The target is a type II toxin-antitoxin system HicB family antitoxin: MKKKVTAVIETGPDHRYSIYSCDECLPYGVIGTGDTIPEAKEDFMCAYEEVKASIVESGEPFIDAEFVFRYDIPSFLQEFAYAFTLSGLERITGINQKQLGHYVSGYRKPSAKTIRRMEEGIHKFCEHLSEIHFVGV

The starting nanobody, numbered sequentially along its chain: DVQLVESGGGLVQPGGSLRLSCAASESSFRYPQRAWYRQGPGEQRELVAVINRDGSTKYADSVKGRFTISRDNAKNMVYLLMSNLRPEDTAVYYCNRFGPGPWGQGTQVTVSS

Structure prediction before any mutation:
């Protein structure tokens, strides 16, 4: 039986990513790291398989996990900085760019309401992008 | 069942160094990820460092560059070398596998002038 478990994507001062499990329902934890999100996810999944192998070798029952990867706001902003300015994200989400800057620095933590607003704005923007068609094709 | 014994704590001045040791039963050696945590006065326990069986490491941002986790698989030992200690490093330090308990008694580190 697999448990659905959130794996949190974070960034640190060295701009590397870390991914870790944060569900108290599991008797084990998993951490991965990388210079990019795909590298960190790969490392995380390799570490998961090593933890699984170790627990099985010990004769303990292993609780399988299915991971849902979720960004914190700073890791999202860092990963997508090539595509978004803070002013652009303000237009997309309605969240003041000075507030977004505070989230990047860690000066302020976004509320659950702000996180939902961020996600909704980004998803709606992606929906609008998917509707774009160019002349000449 | 896992038995973990932390040692090596003490009183040091700011800028000083300590090496913590973690002795573990053979069963705890099975886990590929071994970790140090700490809990300061009135604070929640926080992860300090992780080391994998292959020796790769991960550190909390607050200790990166100052602390070094290592392991000696032949001796069933895990170590935390702490350098350039600061008053905010004052805490009880625990070793464990990465994840929830079990927790040992820990070893007290106090950084004070």
């Amino acid at each position: 039986m697999k448990k659905k478990v959130t794996a949190v994507i974070e960034t640190g001062p060295d701009h590397r990513y870390s991914i870790y499990s944060c569900d108290e329902c599991l008797p084990y934890g998993v951490i991965g790291t990388g210079d990019t999100i795909p590298e960190a996810k790969e490392d995380f999944m390799c570490a998961y398989e090593e933890v699984k192998a170790s627990i099985v070798e010990s004769g303990e029952p292993f609780i399988d996990a299915e991971f849902v990867f979720r960004y914190d706001i700073p890791s999202f902003l860092q990963e997508f900085a090539y595509a978004f300015t803070l002013s652009g994200l303000e237009r997309i989400t309605g969240i003041n760019q000075k507030q977004l800057g505070h989230y990047v620095s860690g000066y302020r933590k976004p509320s659950a309401k702000t996180i939902r607003r961020m996600e909704e704005g980004i998803h709606k923007f992606c929906e609008h992008l998917s509707e774009i068609h160019f002349v000449g094709v | 069942d896992v038995q973990l014994v932390e040692s090596g704590g003490g009183l040091v001045q700011p800028g000083g160094s300590l090496r913590l040791s973690c002795a573990a039963s053979e069963s705890s050696f099975r886990y590929p990820q071994r970790a140090w945590y700490r809990q300061g006065p009135g604070e929640q326990r926080e992860l300090v460092a992780v080391i994998n069986r292959d020796g790769s490491t991960k550190y909390a941002d607050s200790v990166k560059g100052r602390f070094t986790i290592s392991r000696d698989n032949a001796k069933n030992m895990v170590y935390l070398l702490m350098s350039n200690l600061r008053p905010e490093d004052t805490a009880v330090y625990y070793c464990n596998r990465f994840g929830p308990g079990p927790w040992g008694q820990g070893t007290q580190v106090t950084v004070s002038s």

All structures and outcomes here are computed predictions, untested by experiment.

How does P32T, in CDR1 of a starting binder with no reliable pose, affect recognition of the target? Predicted recognition suffers. The mutant has no reliable pose either, so contacts cannot explain why.

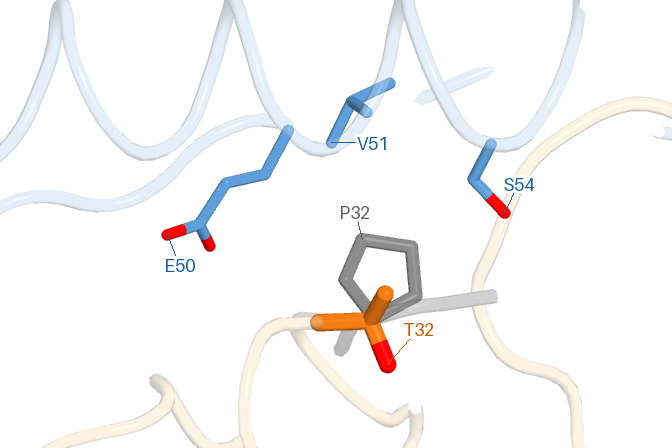
P32T with target Glu50, Val51 and Ser54, showing the old side chain in gray, the new in orange and the target in blue. In every panel, a dashed line is a polar contact in that particular model; only those that persist from model to model count as bonds in the text.

What is the net effect of P32A, K58F and P100V, one in each CDR? A net loss in binding is predicted. Neither version settles on the target, leaving the cause unclear.

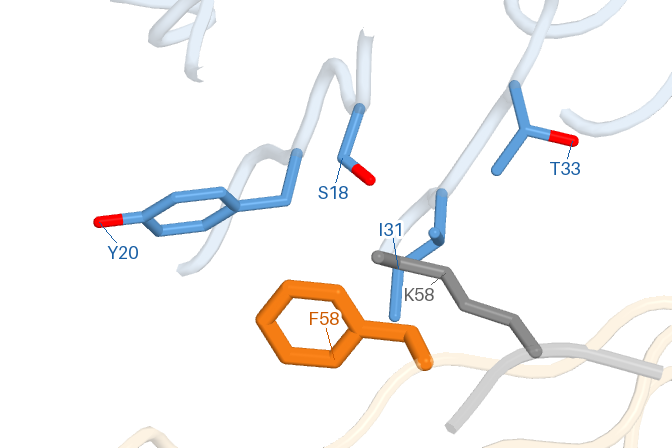
K58F with target Tyr20 and Ile31.

Which binds more strongly, the running best or its R30S, Y31V and R97K mutant? The running best, still the starting design, is predicted to be stronger. The mutant's placement is too uncertain to interpret.

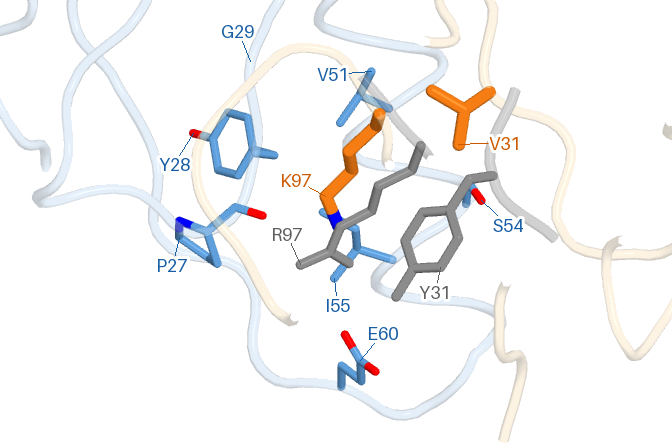
R97K and Y31V with target Pro27, Ser54 and Glu60.

What do P32V and Q33V in CDR1, with R97Y in CDR3, do to recognition? Modelled recognition worsens. The added hydrophobic surface brings no dependable interface.

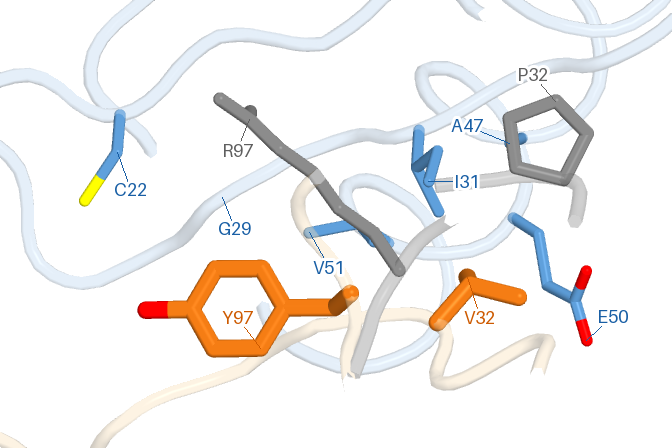
P32V and R97Y with target Cys22, Ile31 and Val51, the old binder overlaid on the new pose.

What is the net result of P32L, F98N and P100W, which replace two prolines and a phenylalanine? Binding is expected to weaken, again with no trustworthy contacts to explain it.

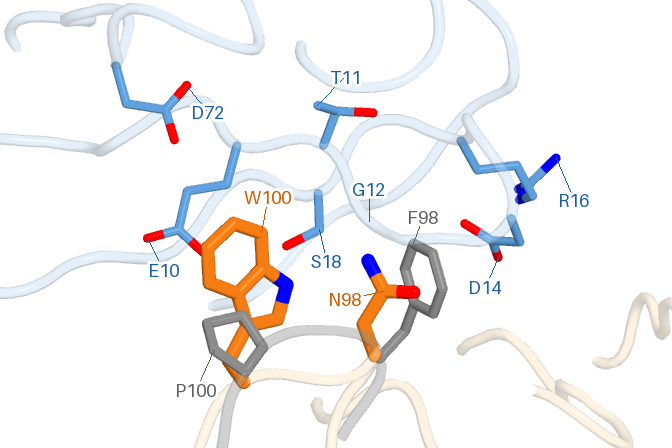
F98N and P100W with target Glu10, Asp14 and Arg16, the old binder overlaid on the new pose.

How does R97Y alone rank against the running best? The running best is predicted to bind more strongly. Arginine seems preferable to tyrosine here, though neither has a defined partner.

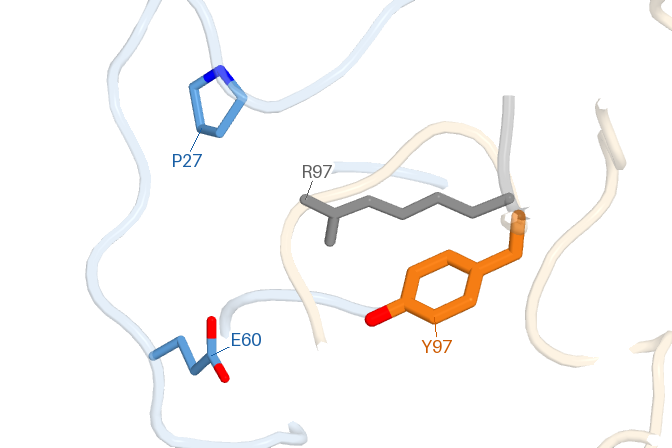
R97Y with target Pro27 and Glu60.

How does recognition respond to Y31P, at a CDR1 tyrosine with no established contacts? Predicted recognition improves greatly, and this mutant becomes the running best. The binder now takes a definite pose, yet its Pro31 only grazes target Ser54. Proline restricts the backbone, so the benefit probably comes from shaping the loop.

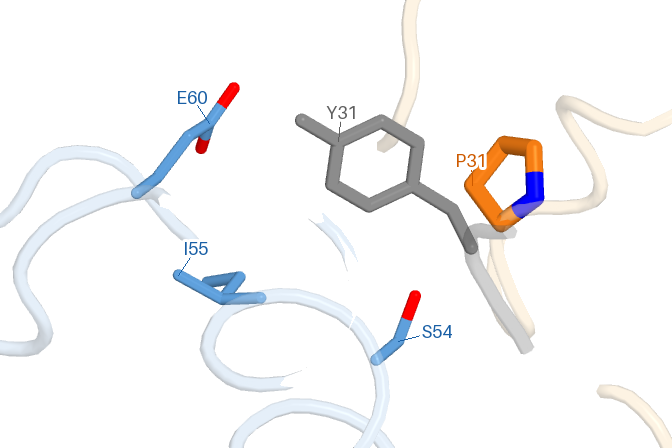
Y31P with target Ser54, Ile55 and Glu60.

Binder Asp54 lies near the like-charged target Asp43, and binder Gly101 brushes target Pro27. Binder Lys58 forms a salt bridge with target Glu10 and rests against Tyr20 and Ile31. What is the net effect of D54G, K58S and G101R? A large loss in binding is predicted, and the pose becomes uncertain again. Serine can supply neither the lysine's charge nor its reach, a plausible cause, although the other mutations may contribute.

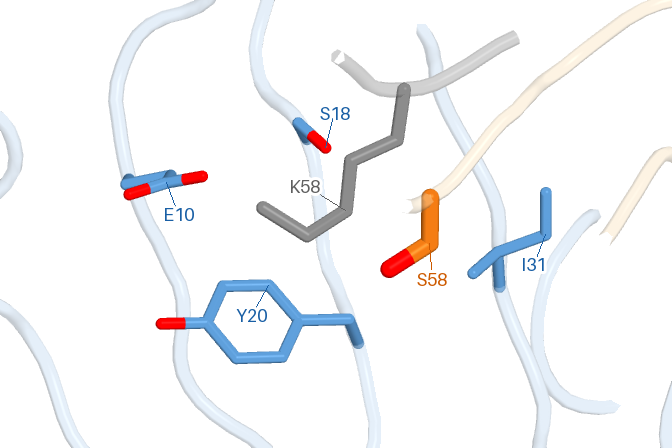
K58S with target Glu10, Tyr20 and Ile31.

Binder Asn52 hydrogen-bonds to the backbone of target Ile31, binder Asp54 still faces target Asp43, and binder Pro100 leans on target Leu26 and Pro27. Which is stronger, the running best or its N52S, D54R and P100A mutant? The mutant is predicted to be stronger, and all three mutations are kept.

In a shifted pose, Ser52 sits against target Ile31 and Ala100 against target Val51 and Ile55. Arg54 forms salt bridges with target Glu39 and Asp43, despite the target's nearby Arg16. Binder Arg53 gains target Asp43 and Ala47, while CDR1 gives up some packing. Turning repulsion into attraction at position 54 probably helps, but that mutation is not tested alone.

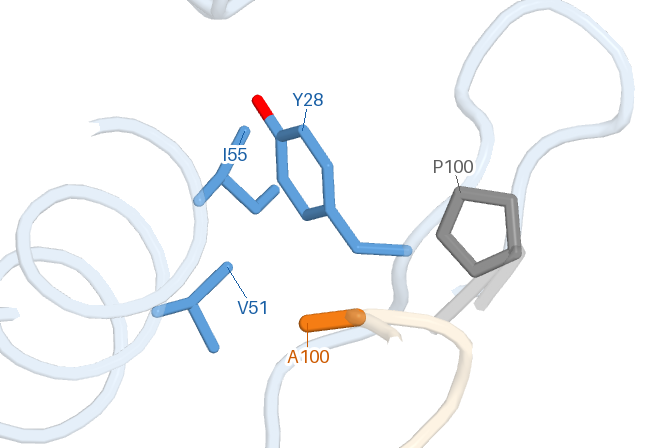
P100A with target Tyr28, Val51 and Ile55, the old binder overlaid on the new pose.

Binder Gln33 hydrogen-bonds to the backbone of target Gly29 and Ile31, binder Arg34 has no lasting partner, and binder Lys58 meets target Glu10 and Tyr20. How do Q33I, R34M and K58R affect recognition? Predicted recognition improves, making this the running best.

The pose moves again. Ile33 nestles against target Val30 and Val51, Met34 stays unengaged, and Arg58 keeps the salt bridge while lying across target Tyr20 and Ile31. Binder Pro32 settles onto the target helix at Glu50, Val51 and Ser54, while binder Arg53 loses its recent contacts. Isoleucine plausibly suits the two valines, though the credit belongs to the set.

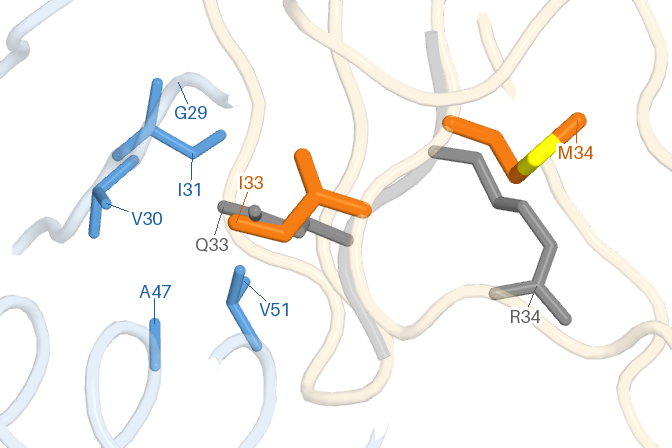
Q33I and R34M with target Val30, Ile31 and Val51.

Binder Val50 touches target Ile31, while binder Arg54 and Arg58 pair with target Asp43 and Glu10, respectively. What is the net effect of V50M, R54K and R58I? Computed binding falls sharply. The binder shifts, and Met50 only skims the target. Lys54 preserves its salt bridge, whereas Ile58 retains target Tyr20 and Ile31 but loses Glu10. This suggests that hydrophobic contact alone is insufficient at position 58.

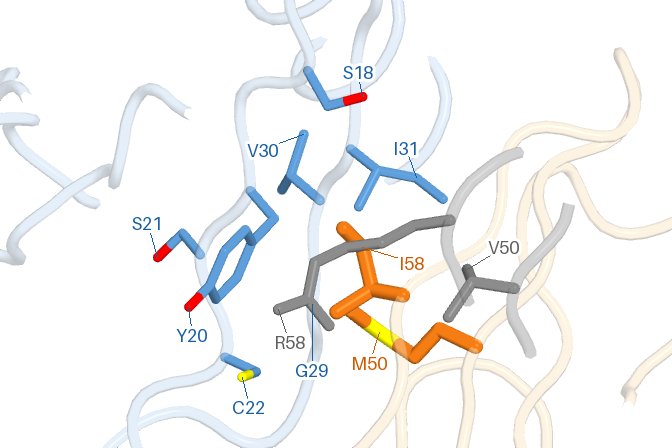
R58I and V50M with target Tyr20, Cys22 and Ile31.

How does S28A, at a CDR1 serine with no persistent target contact, rank against the running best? They look about equivalent in predicted binding, and the mutation is not kept. Alanine finds no partner either, which probably explains the indifference.

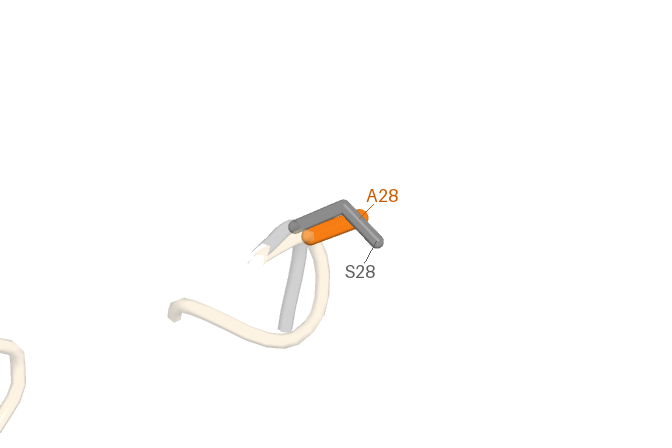
S28A, with no target residue close enough to draw.

Binder Arg58 and Arg97 pair with target Glu10 and Glu60, respectively. Binder Phe98 lies among target Cys22, Gly29, Val30 and Ile31, bonding backbone to backbone with Gly29. What do R58S, R97K and F98Q do to recognition? Predicted recognition suffers badly, and no dependable pose remains. Removing both a charge and an aromatic ring likely costs two anchors, though their effects cannot be separated.

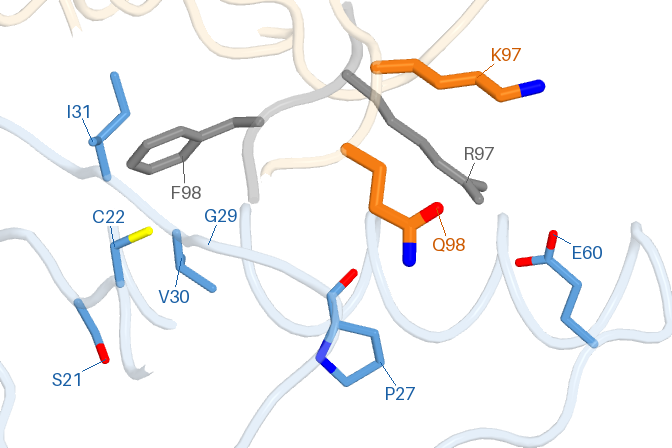
F98Q and R97K with target Cys22, Val30 and Glu60, the mutant overlaid on the earlier pose.

Binder Val50 and Arg58 both contact target Ile31, and binder Gly99 lightly meets target Cys22 and the loop from Leu26 to Gly29. What is the net result of V50L, R58G and G99R? A heavy loss in binding is predicted, with the placement again unresolved. Glycine cannot maintain the bridge to target Glu10, and the added bulk at the other two positions may also interfere.

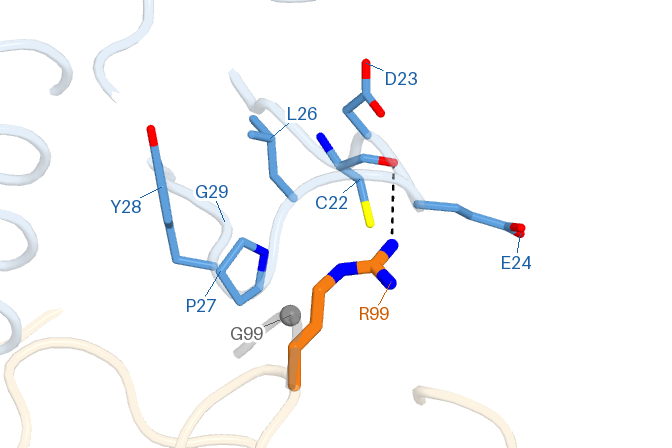
G99R with target Cys22, Asp23 and Leu26 to Gly29.

Binder Ser56 hydrogen-bonds to target Thr33 and Asp43, while binder Arg58 holds target Glu10 and binder Gly99 borders the target loop. Which binds more strongly, the running best or its S56D, R58H and G99K mutant? The running best, by a wide predicted margin.

Asp56 keeps target Thr33 but brings negative charge beside Asp43, and His58 retains only target Tyr20. Lys99 bonds to the backbone of target Asp23 and Leu26, but binder Phe98 loses its backbone bond. Poorer charge matching in CDR2 probably outweighs the new contacts.

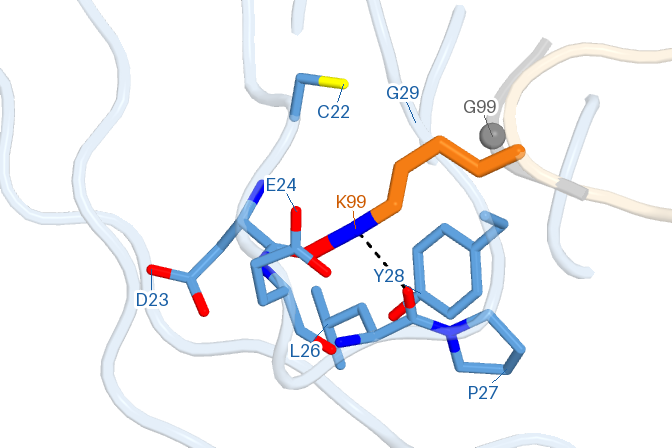
G99K with target Cys22, Asp23, Leu26 and Tyr28.

How is recognition affected by S56G alone, which removes the hydroxyl facing target Thr33 and Asp43? Modelled recognition declines. Gly56 makes only glancing contact with target Ile31 and Thr33. The lost hydrogen bonds are the likely reason, perhaps along with a looser loop.

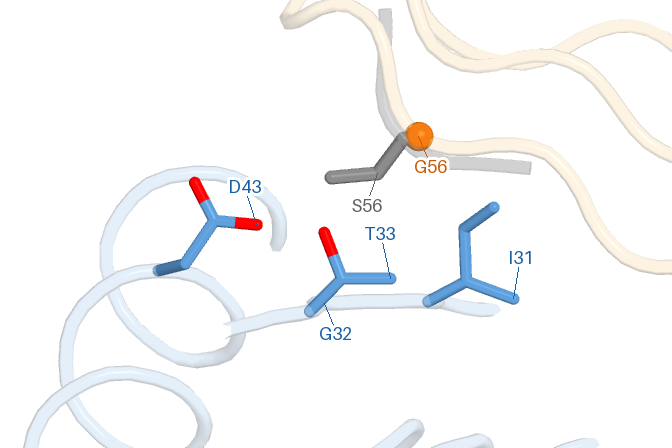
S56G with target Ile31, Thr33 and Asp43.

Binder Val50 rests on target Ile31, which binder Ile51 just reaches, and binder Gly99 skirts the target loop. What is the net effect of V50M, I51T and G99R? A net loss in binding is predicted.

Met50 adds contact with target Cys22, Thr51 stays marginal, and Arg99 hydrogen-bonds to the backbone of target Cys22, Asp23 and Leu26. However, binder Ile33 loses target Val30, binder Arg97 its salt bridge, and binder Phe98 its backbone bond. The new contacts seem to displace more useful ones.

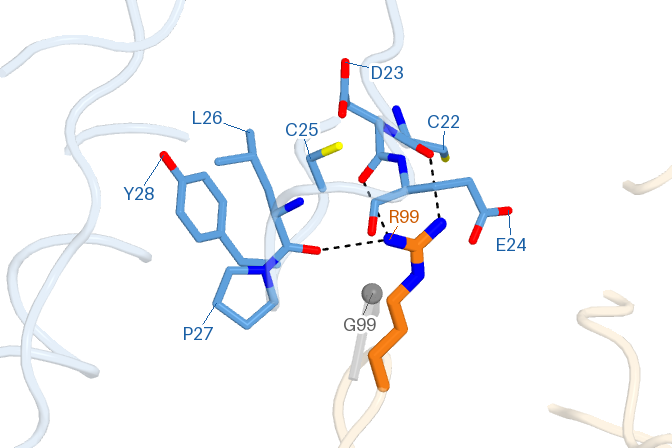
G99R with target Cys22, Asp23 and Leu26.

Binder Ile33 contacts target Val30 and Val51, binder Arg58 bridges to target Glu10, and binder Ala100 grazes target Pro27. How does the I33N, R58Y and A100P mutant rank against the running best? The running best is predicted to bind far more strongly. Asn33 trades the valines for a bond to the backbone of target Gly29, Tyr58 keeps only target Tyr20, and Pro100 remains peripheral. Losing hydrophobic contact and a salt bridge together probably explains the drop.

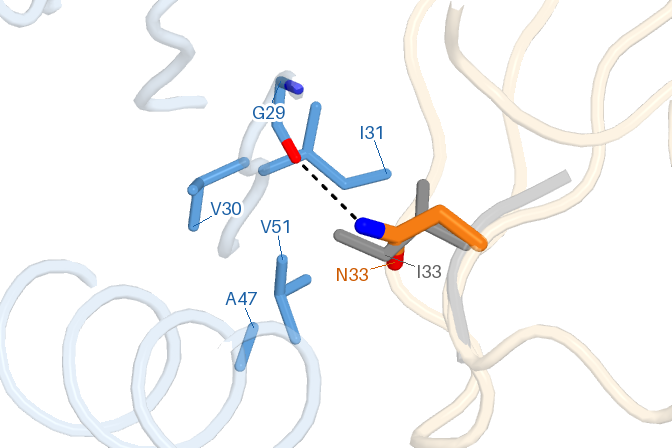
I33N with target Gly29, Val30 and Val51.

The best design overall carries Y31P, Q33I, R34M, N52S, D54R, K58R and P100A, has a confidently modelled interface, and is predicted to bind far better than the start: DVQLVESGGGLVQPGGSLRLSCAASESSFRPPIMAWYRQGPGEQRELVAVISRRGSTRYADSVKGRFTISRDNAKNMVYLLMSNLRPEDTAVYYCNRFGAGPWGQGTQVTVSS

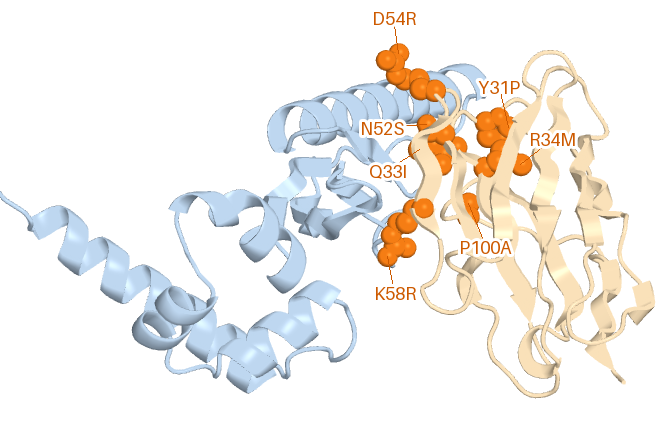
The final complex, with the target in pale blue, the binder in pale orange and the mutated side chains as orange spheres.

What does this target want from a binder? The predictions favor a hydrophobic centre, with binder Ile33, Val50 and Phe98, joined by the small Ser52, covering the target strand at Val30 and Ile31. In CDR1 they favor proline at 31, apparently for loop shape, with Pro32 against the target helix.

Around that centre, they favor positive side chains at binder positions 54, 58 and 97, facing target Asp43, Glu10 and Glu60, and a small hydroxyl side chain at 56 for target Thr33 and Asp43. The binder's framework Asp61 adds a salt bridge to target Lys109.

The predictions argue against negative charge near target Asp43 and against long basic side chains in place of binder Gly99. Every mutant lacking lysine or arginine at 58 also fares worse. These three warnings are inferences, since each rests on mutations made in combination.